Recognition of a GyrI-like domain by an antibody Fv

A loop tyrosine, flanked by a proline and a serine, marked the site on the GyrI-like domain-containing protein of Paenibacillus sedimenti against which an antibody Fv was modelled. None of these antibodies was made or assayed; all structures and effects on binding were predictions.

Target sequence: MQGGTILINPTLVNLEGFQVTGISARTSNAQEAEGQGAIPKLWQTFYEQQVSFKIPYSVPNSPTLGVYTDYENGVNGLYTMLIGLKAADITDVPVGLSTTTIPAGKYAVFTTEKGPVYQNVPACWAAIW

Starting Fv: VH: QVQLVQSGGGVVQPGRSLKLSCLASGYNFSDYWMNWVKQRPGRGLEWIGRITRSDKSLHYNQDFKDRFTISRDKSKNTLYLQMNSLRPEDTAVYYCARQDGVQLADWGQGTLVTVSS VL: DIQMTQSPSTLSASVGDRVTITCKASENIDFRLSWYQQKPGKAPKLLIYGASILHTGVPSRFSGSGSGTDFTLTISSLQPDDFATYYCGQSLSKPRTFGQGTKVEVK

The two are predicted to dock like this:
């Protein structure tokens, strides 16, 4: 794997677990590839509607997180994409918001190089898959 | 066109109770958190508490938790503040406010409560 | 509880003046700050949320800035309609708390 612009070596980290509140959509890689994808619209909605300012109990200085969960059939099936912030309490959120819990445990962290998101994020995913 | 129309204020003696009403229109009342805010004459704003979307959680400022109860009747689009064991320092204008996300976006006109002997 | 401290308590200004009001939080609230305007006998009105986002219908002469603990409301050219009391409020934690207010009055 010496021919790419980035070598992706994961860092192993222990996370104490946390909760995320945001907006979500159910989709698949097939749907995203066919131009019927929900993920670009979800990102657009998140920023245009100021969703980050509407999340109760959001943790100060939380990064904006995109969380992929609830896979039905691995990479080929439906999954949930949630865009949100870390939140200290996820009980009884406002209408239109969704929640998820990131369990405590060990995680592999893959880091892209700095640069255009439209280029580096797809390249990182392609390297992982 | 969010509107919050308040009623139920008046003059009461110390130790008595009063129930304030806040009638909501122009939005889906059940979908939003609702707040009560107190303002003593010539003073700033003091948050009393709120009721969440599902009515599962009531959040109170501890200064009011023992004497004040927030509720709502979704079929009547009405938010309530039950105030018990009233004291002279409870003399204030009481506002209801609709929470949009985390900010108090829409406010009722206020209800004056006067507690005096 | 997070304490919110405004400066100044009272400000005398003329139409056309640039007005600046500050608000300091007792701990880091990131951007979880709103500004409200209140005229005598009226309810508070939301002006700015998220420290810098103008609420719908608020004139562009109002702006907000800051993050963390130090925040500013600016009125770029004061209009007659702007003589009022202004409050900041934090929405990070319970109880939600407000500054003591800044009265902007005619010079």

Numbering is sequential along each chain. Antibody residues are labelled heavy or light, and unlabelled residues belong to the target.

Initially, that tyrosine, Tyr57, lay against heavy Trp33 and light Lys94 and hydrogen-bonded to heavy Arg50 and heavy His59. The heavy chain also covered Asp92 through Val95, while the light chain met Phe53, Pro60 and their neighbours.

The first mutant was heavy Val102→Ala + light Leu92→Thr. The valine had rested on Lys54 and Pro56, the leucine on Pro60. The pair was predicted to be highly beneficial and became the current lead. The alanine only grazed Phe53 through Pro56, and the threonine Tyr57. Elsewhere, heavy Trp33 reached Ile90, and heavy Arg50 and light Ser93 settled against Tyr57, although heavy His59 lost its hydrogen bond. Smaller side chains may have let the surrounding loops seat better.

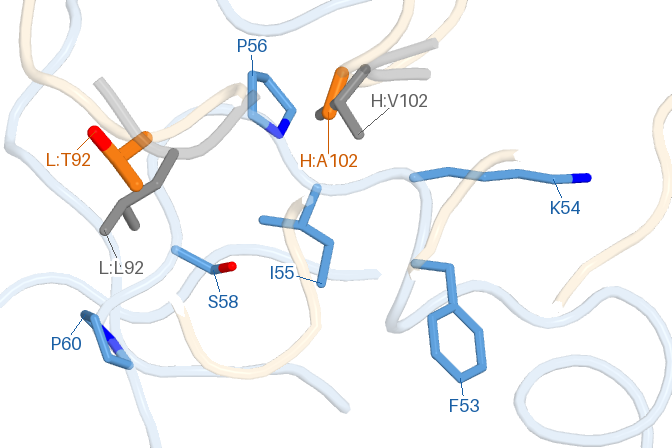
Heavy Val102→Ala + light Leu92→Thr, with old side chains gray, new ones orange, and target Phe53 through Pro56, Ser58 and Pro60 blue. Here and below, any dashes link polar atoms that lie close in one sampled model; the text follows the consensus of the predictions, so the two can differ.

Light His55→Gln + light Thr92→Phe replaced a histidine with no lasting target contact and the threonine that grazed Tyr57. This was predicted to be very harmful and was dropped. The complex could not be modelled reliably, leaving the cause unclear.

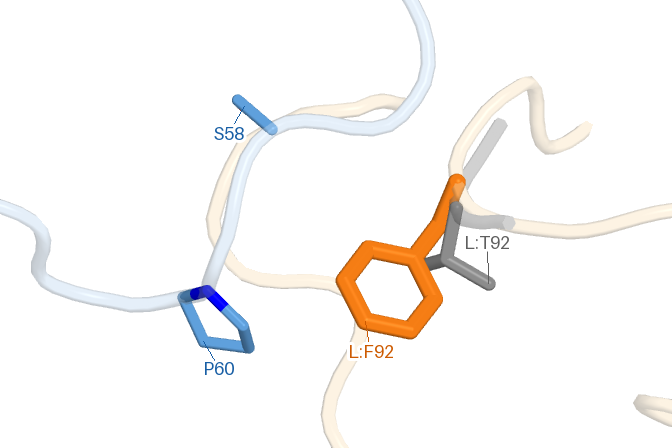
Light Thr92→Phe with target Ser58 and Pro60.

Light Ile53→Phe + light Thr92→Phe altered the same threonine along with an isoleucine lying against Gln50 and Phe53. The effect was predicted to be strongly deleterious, and the current lead stood. No dependable binding geometry emerged to explain it.

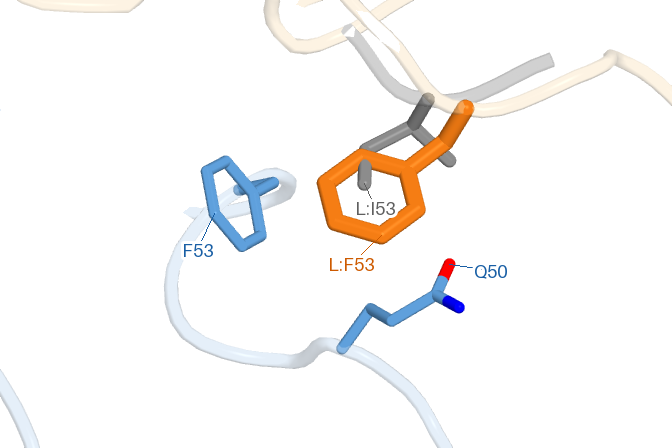
Light Ile53→Phe with target Gln50 and Phe53.

In heavy Gly101→Met + light Thr92→Phe, the accompanying change fell on a CDR-H3 glycine that skimmed Lys54, Pro56 and Pro94. Predicted to be severely harmful, the mutant was discarded. The methionine reached Lys54 and Leu97 and the phenylalanine lay on Pro60, but light Asp30 and light Tyr49 lost packing against Asn61 and Phe53, respectively. The ring shared by these three mutants perhaps fitted poorly in this background, though it was never introduced alone.

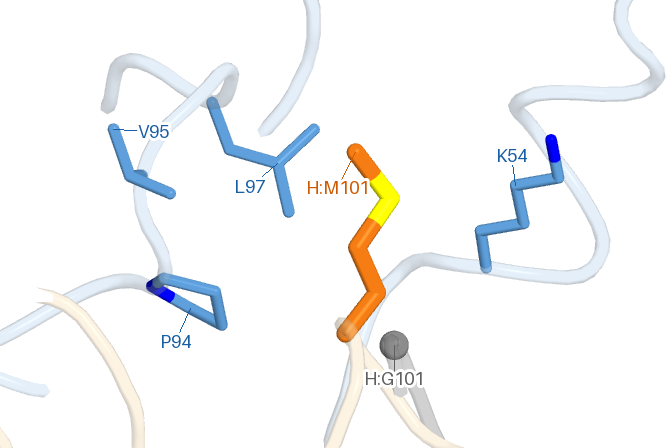
Heavy Gly101→Met with target Lys54, Pro94, Val95 and Leu97.

Next came heavy Arg53→Ser + light Phe31→Glu. The arginine had hydrogen-bonded to Asp92 and the Val93 backbone and leaned on Val95; the phenylalanine had covered Ser52 and Phe53. The combination was predicted to be harmful and was not kept. Serine retained only Asp92 as a partner, and glutamate only Phe53. Losing the arginine's reach was a plausible cause, though not an isolated one.

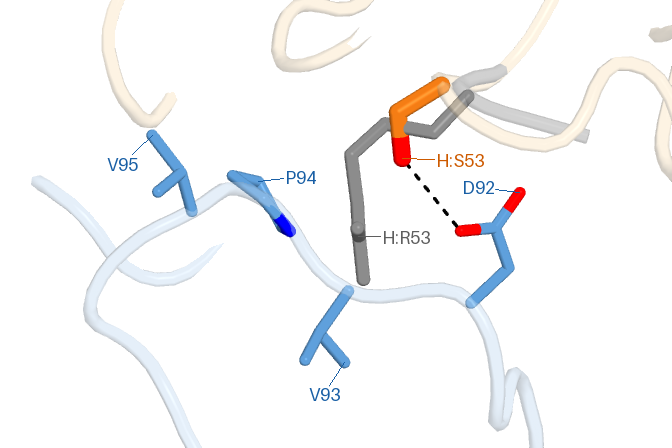
Heavy Arg53→Ser with target Asp92 through Val95.

Heavy Asp31→Gln + heavy Ser54→Lys + heavy Ser57→Gly + light Asp30→Arg involved both ends of the site. Heavy Asp31 had touched Val95, heavy Ser54 had hydrogen-bonded to Asp92, and light Asp30 had engaged Pro60 and Asn61; heavy Ser57 had no regular partner. The set was predicted to be highly deleterious and was rejected. No trustworthy pose resulted, but long cationic side chains may have disrupted hydrogen bonds made by short ones.

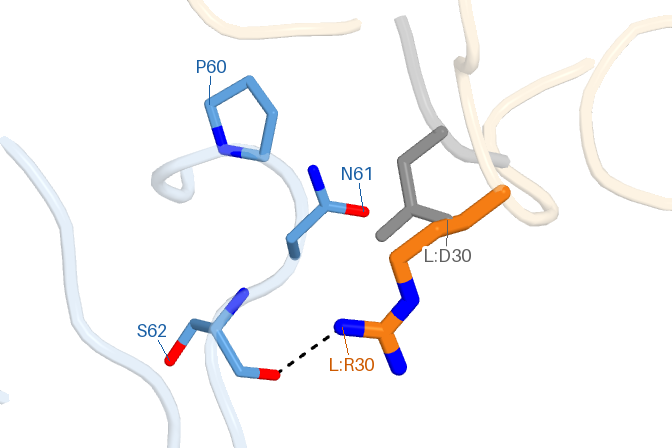
Light Asp30→Arg with target Pro60, Asn61 and Ser62.

Light Asp30→Gly + light Tyr49→Leu replaced that same aspartate, hydrogen-bonded to the Asn61 backbone, and a framework tyrosine resting on Phe53. These changes were predicted to be deleterious and were set aside. Glycine hardly reached Pro60 or Asn61, and leucine found no stable contact. A new hydrogen bond from heavy Gln103 to the Phe53 backbone apparently could not compensate.

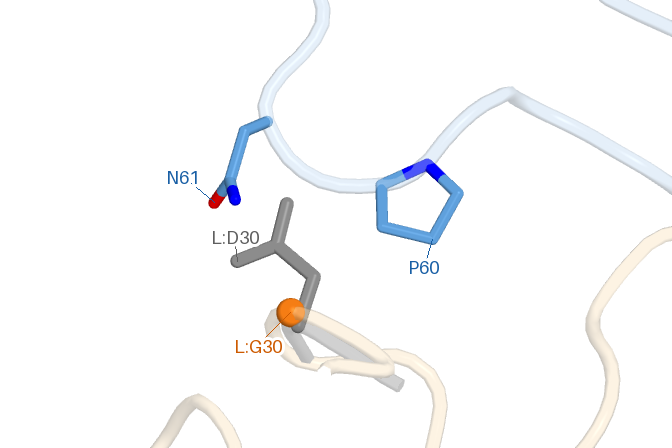
Light Asp30→Gly with target Pro60 and Asn61.

Another mutant combined heavy Gly101→Met + heavy Gln103→Leu + light Phe31→Glu + light Ile53→Phe. The glycine had skimmed Lys54, Pro56 and Pro94, and the glutamine Phe53, against which both light residues packed. Together they were predicted to be helpful, and this mutant became the current lead. Methionine spanned Lys54, Gly96 and Leu97, while leucine and heavy Ala102 closed on Lys54. The glutamate and the new ring both stayed against Phe53. Added nonpolar packing around the lysine's hydrocarbon stem was a likely benefit, although no single change could be credited.

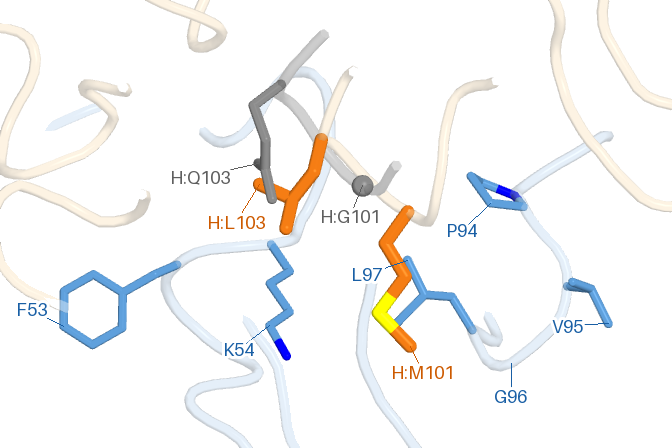
Heavy Gly101→Met + heavy Gln103→Leu with target Phe53, Lys54 and Pro94 through Leu97.

Light Tyr49→Trp + light Ser91→Lys followed. By now the tyrosine hydrogen-bonded to Gln50 and lay against Lys54; the serine brushed Tyr57. The exchange was predicted to be neutral, and the current lead was retained. Tryptophan covered Gln50, Phe53 and Lys54, and the new lysine met Tyr57. Broader packing may have offset the lost hydrogen bond.

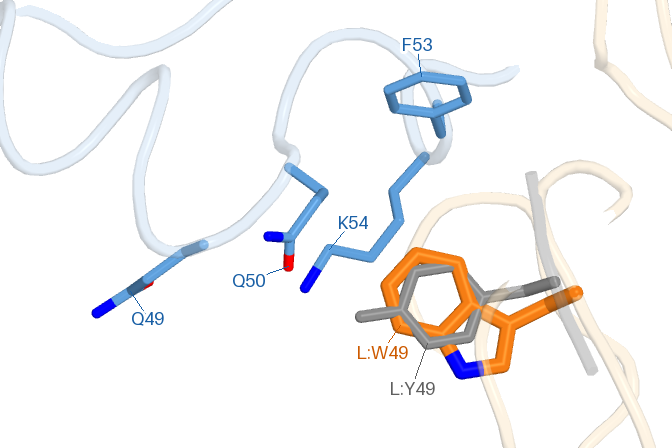
Light Tyr49→Trp with target Gln49, Gln50, Phe53 and Lys54.

Light Thr92→Phe + light Arg96→Ser lay within CDR-L3, where the threonine faintly touched Tyr57 and Ser58 and the arginine had no persistent target contact. This mutant was predicted to be beneficial and took over as the current lead. The phenylalanine now nestled against Phe53, Lys54 and Ile55, its backbone hydrogen-bonded to that of Tyr57; the serine made no lasting contact. Removing the arginine, or the changes already adopted, may have allowed the ring to sit here instead of on Pro60.

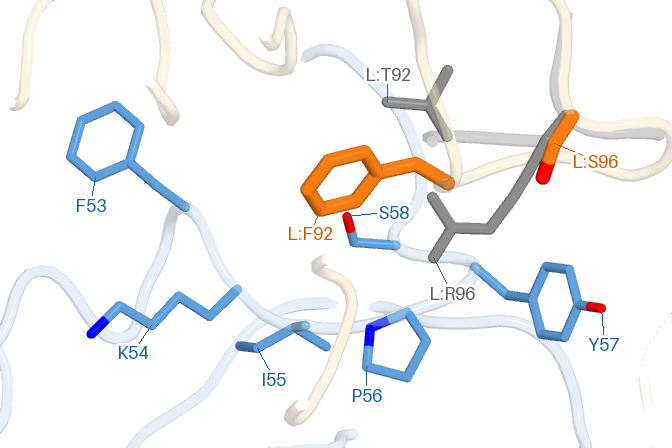
Light Thr92→Phe + light Arg96→Ser with target Phe53 through Ser58.

Heavy Met101→Val + light Tyr49→Glu altered residues adjoining Lys54, the methionine also touching Gly96 and Leu97 and the tyrosine Gln50. The result was predicted to be very harmful, so neither change survived. Valine kept only Lys54, glutamate scarcely touched it, and heavy Leu103 slipped off it. Lost packing probably outweighed a new salt bridge between light Lys94 and Asp89.

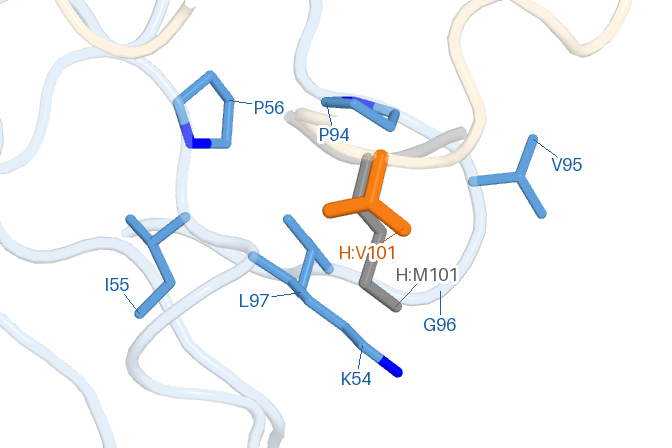
Heavy Met101→Val with target Lys54 through Pro56 and Pro94 through Leu97.

Heavy Ser57→Thr + light Tyr49→Gln exchanged the same tyrosine and a serine at the fringe of Thr91 and Asp92. It was predicted to be deleterious and was not adopted. Threonine gained packing against Thr91, but glutamine only brushed Gln50 and Lys54, suggesting that a flexible amide could not replace an aromatic face.

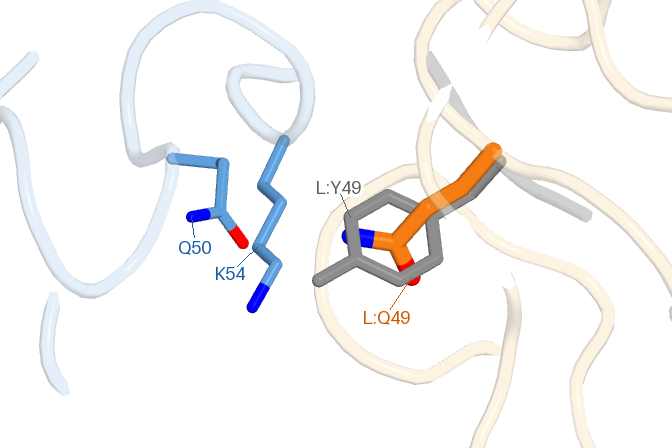
Light Tyr49→Gln with target Gln50 and Lys54.

Before heavy His59→Val + heavy Ala102→Trp, the histidine was again hydrogen-bonded to Tyr57, and the alanine fitted against Lys54 through Pro56, bonding backbone to backbone with Lys54. The pair was predicted to be severely deleterious and was dropped. No convincing complex formed in the model; the indole may have been too large for so close an approach.

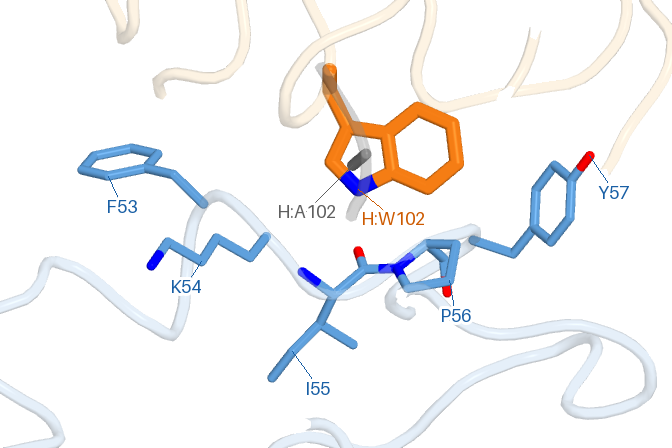
Heavy Ala102→Trp with target Phe53 through Tyr57.

Heavy Thr52→Gln + heavy Arg53→Gly + light Arg32→Tyr + light Ser93→Lys replaced heavy residues hydrogen-bonded to the Asp92–Val93 segment, a light arginine bonded to Ser58, and a serine grazing Tyr57. The current lead held, since the set was predicted to be highly harmful. Its placement was uncertain, so broken hydrogen bonds remained only a possible explanation.

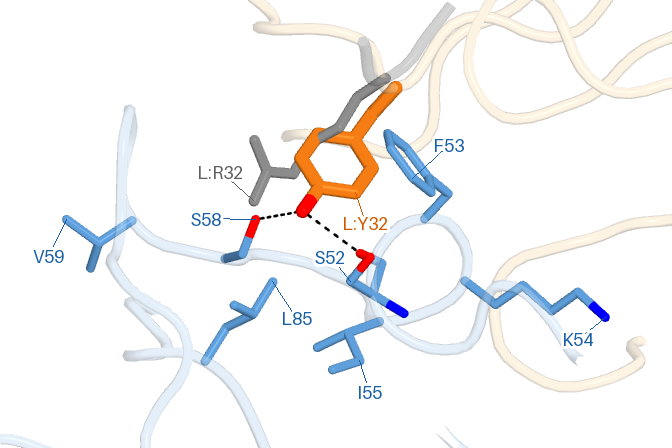
Light Arg32→Tyr with target Ser52 through Ile55, Ser58, Val59 and Leu85.

In heavy Arg53→His + light Gly50→Gln + light Phe53→Leu + light Ser93→Arg, the outgoing arginine had engaged Asp92 through Pro94, and the outgoing ring Gln50 and Phe53. The glycine and serine had just reached Phe53 and Tyr57, respectively. This mutant was predicted to be strongly deleterious and was rejected. Without a reliable structure, the loss could not be traced to particular contacts.

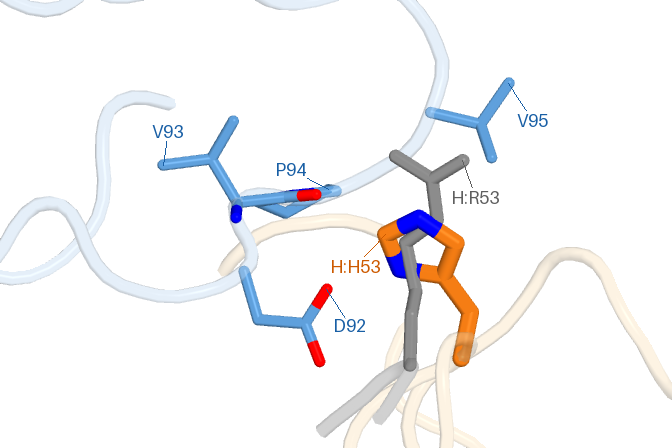
Heavy Arg53→His with target Asp92 through Val95.

The best design overall carried heavy Gly101→Met + heavy Val102→Ala + heavy Gln103→Leu + light Phe31→Glu + light Ile53→Phe + light Leu92→Phe + light Arg96→Ser. Its interface was modelled with confidence, and it was predicted to be far better than the starting Fv.

Final Fv: VH: QVQLVQSGGGVVQPGRSLKLSCLASGYNFSDYWMNWVKQRPGRGLEWIGRITRSDKSLHYNQDFKDRFTISRDKSKNTLYLQMNSLRPEDTAVYYCARQDMALLADWGQGTLVTVSS VL: DIQMTQSPSTLSASVGDRVTITCKASENIDERLSWYQQKPGKAPKLLIYGASFLHTGVPSRFSGSGSGTDFTLTISSLQPDDFATYYCGQSFSKPSTFGQGTKVEVK

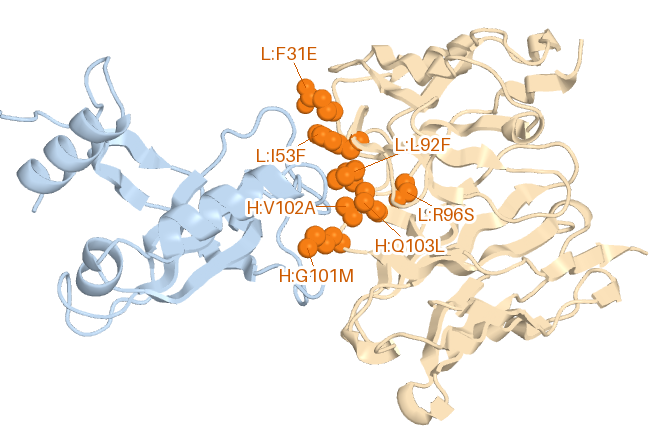
The final complex, with the target pale blue, the antibody pale orange and side chains differing from the start as orange spheres.

The predictions favored a binder that enclosed Phe53 through Pro56 in largely nonpolar side chains: a long one at heavy 101 extending to Leu97, a small one at heavy 102, leucine at heavy 103, and aromatic rings at light 49, light 53 and light 92. That last ring was favored only with light Ser96 and the remodelled surroundings. Around this core, the best model kept heavy Trp33, heavy Arg50 and heavy His59 on Tyr57, heavy residues 52 to 54 hydrogen-bonded to Asp92, and light Asp30 and light Arg32 bonded to Asn61 and Ser58. Although every change came in combination, the predictions argued against bulk at heavy 102, a short side chain at heavy 101, a nonaromatic residue at light 49, and replacing heavy Arg53 or light Asp30.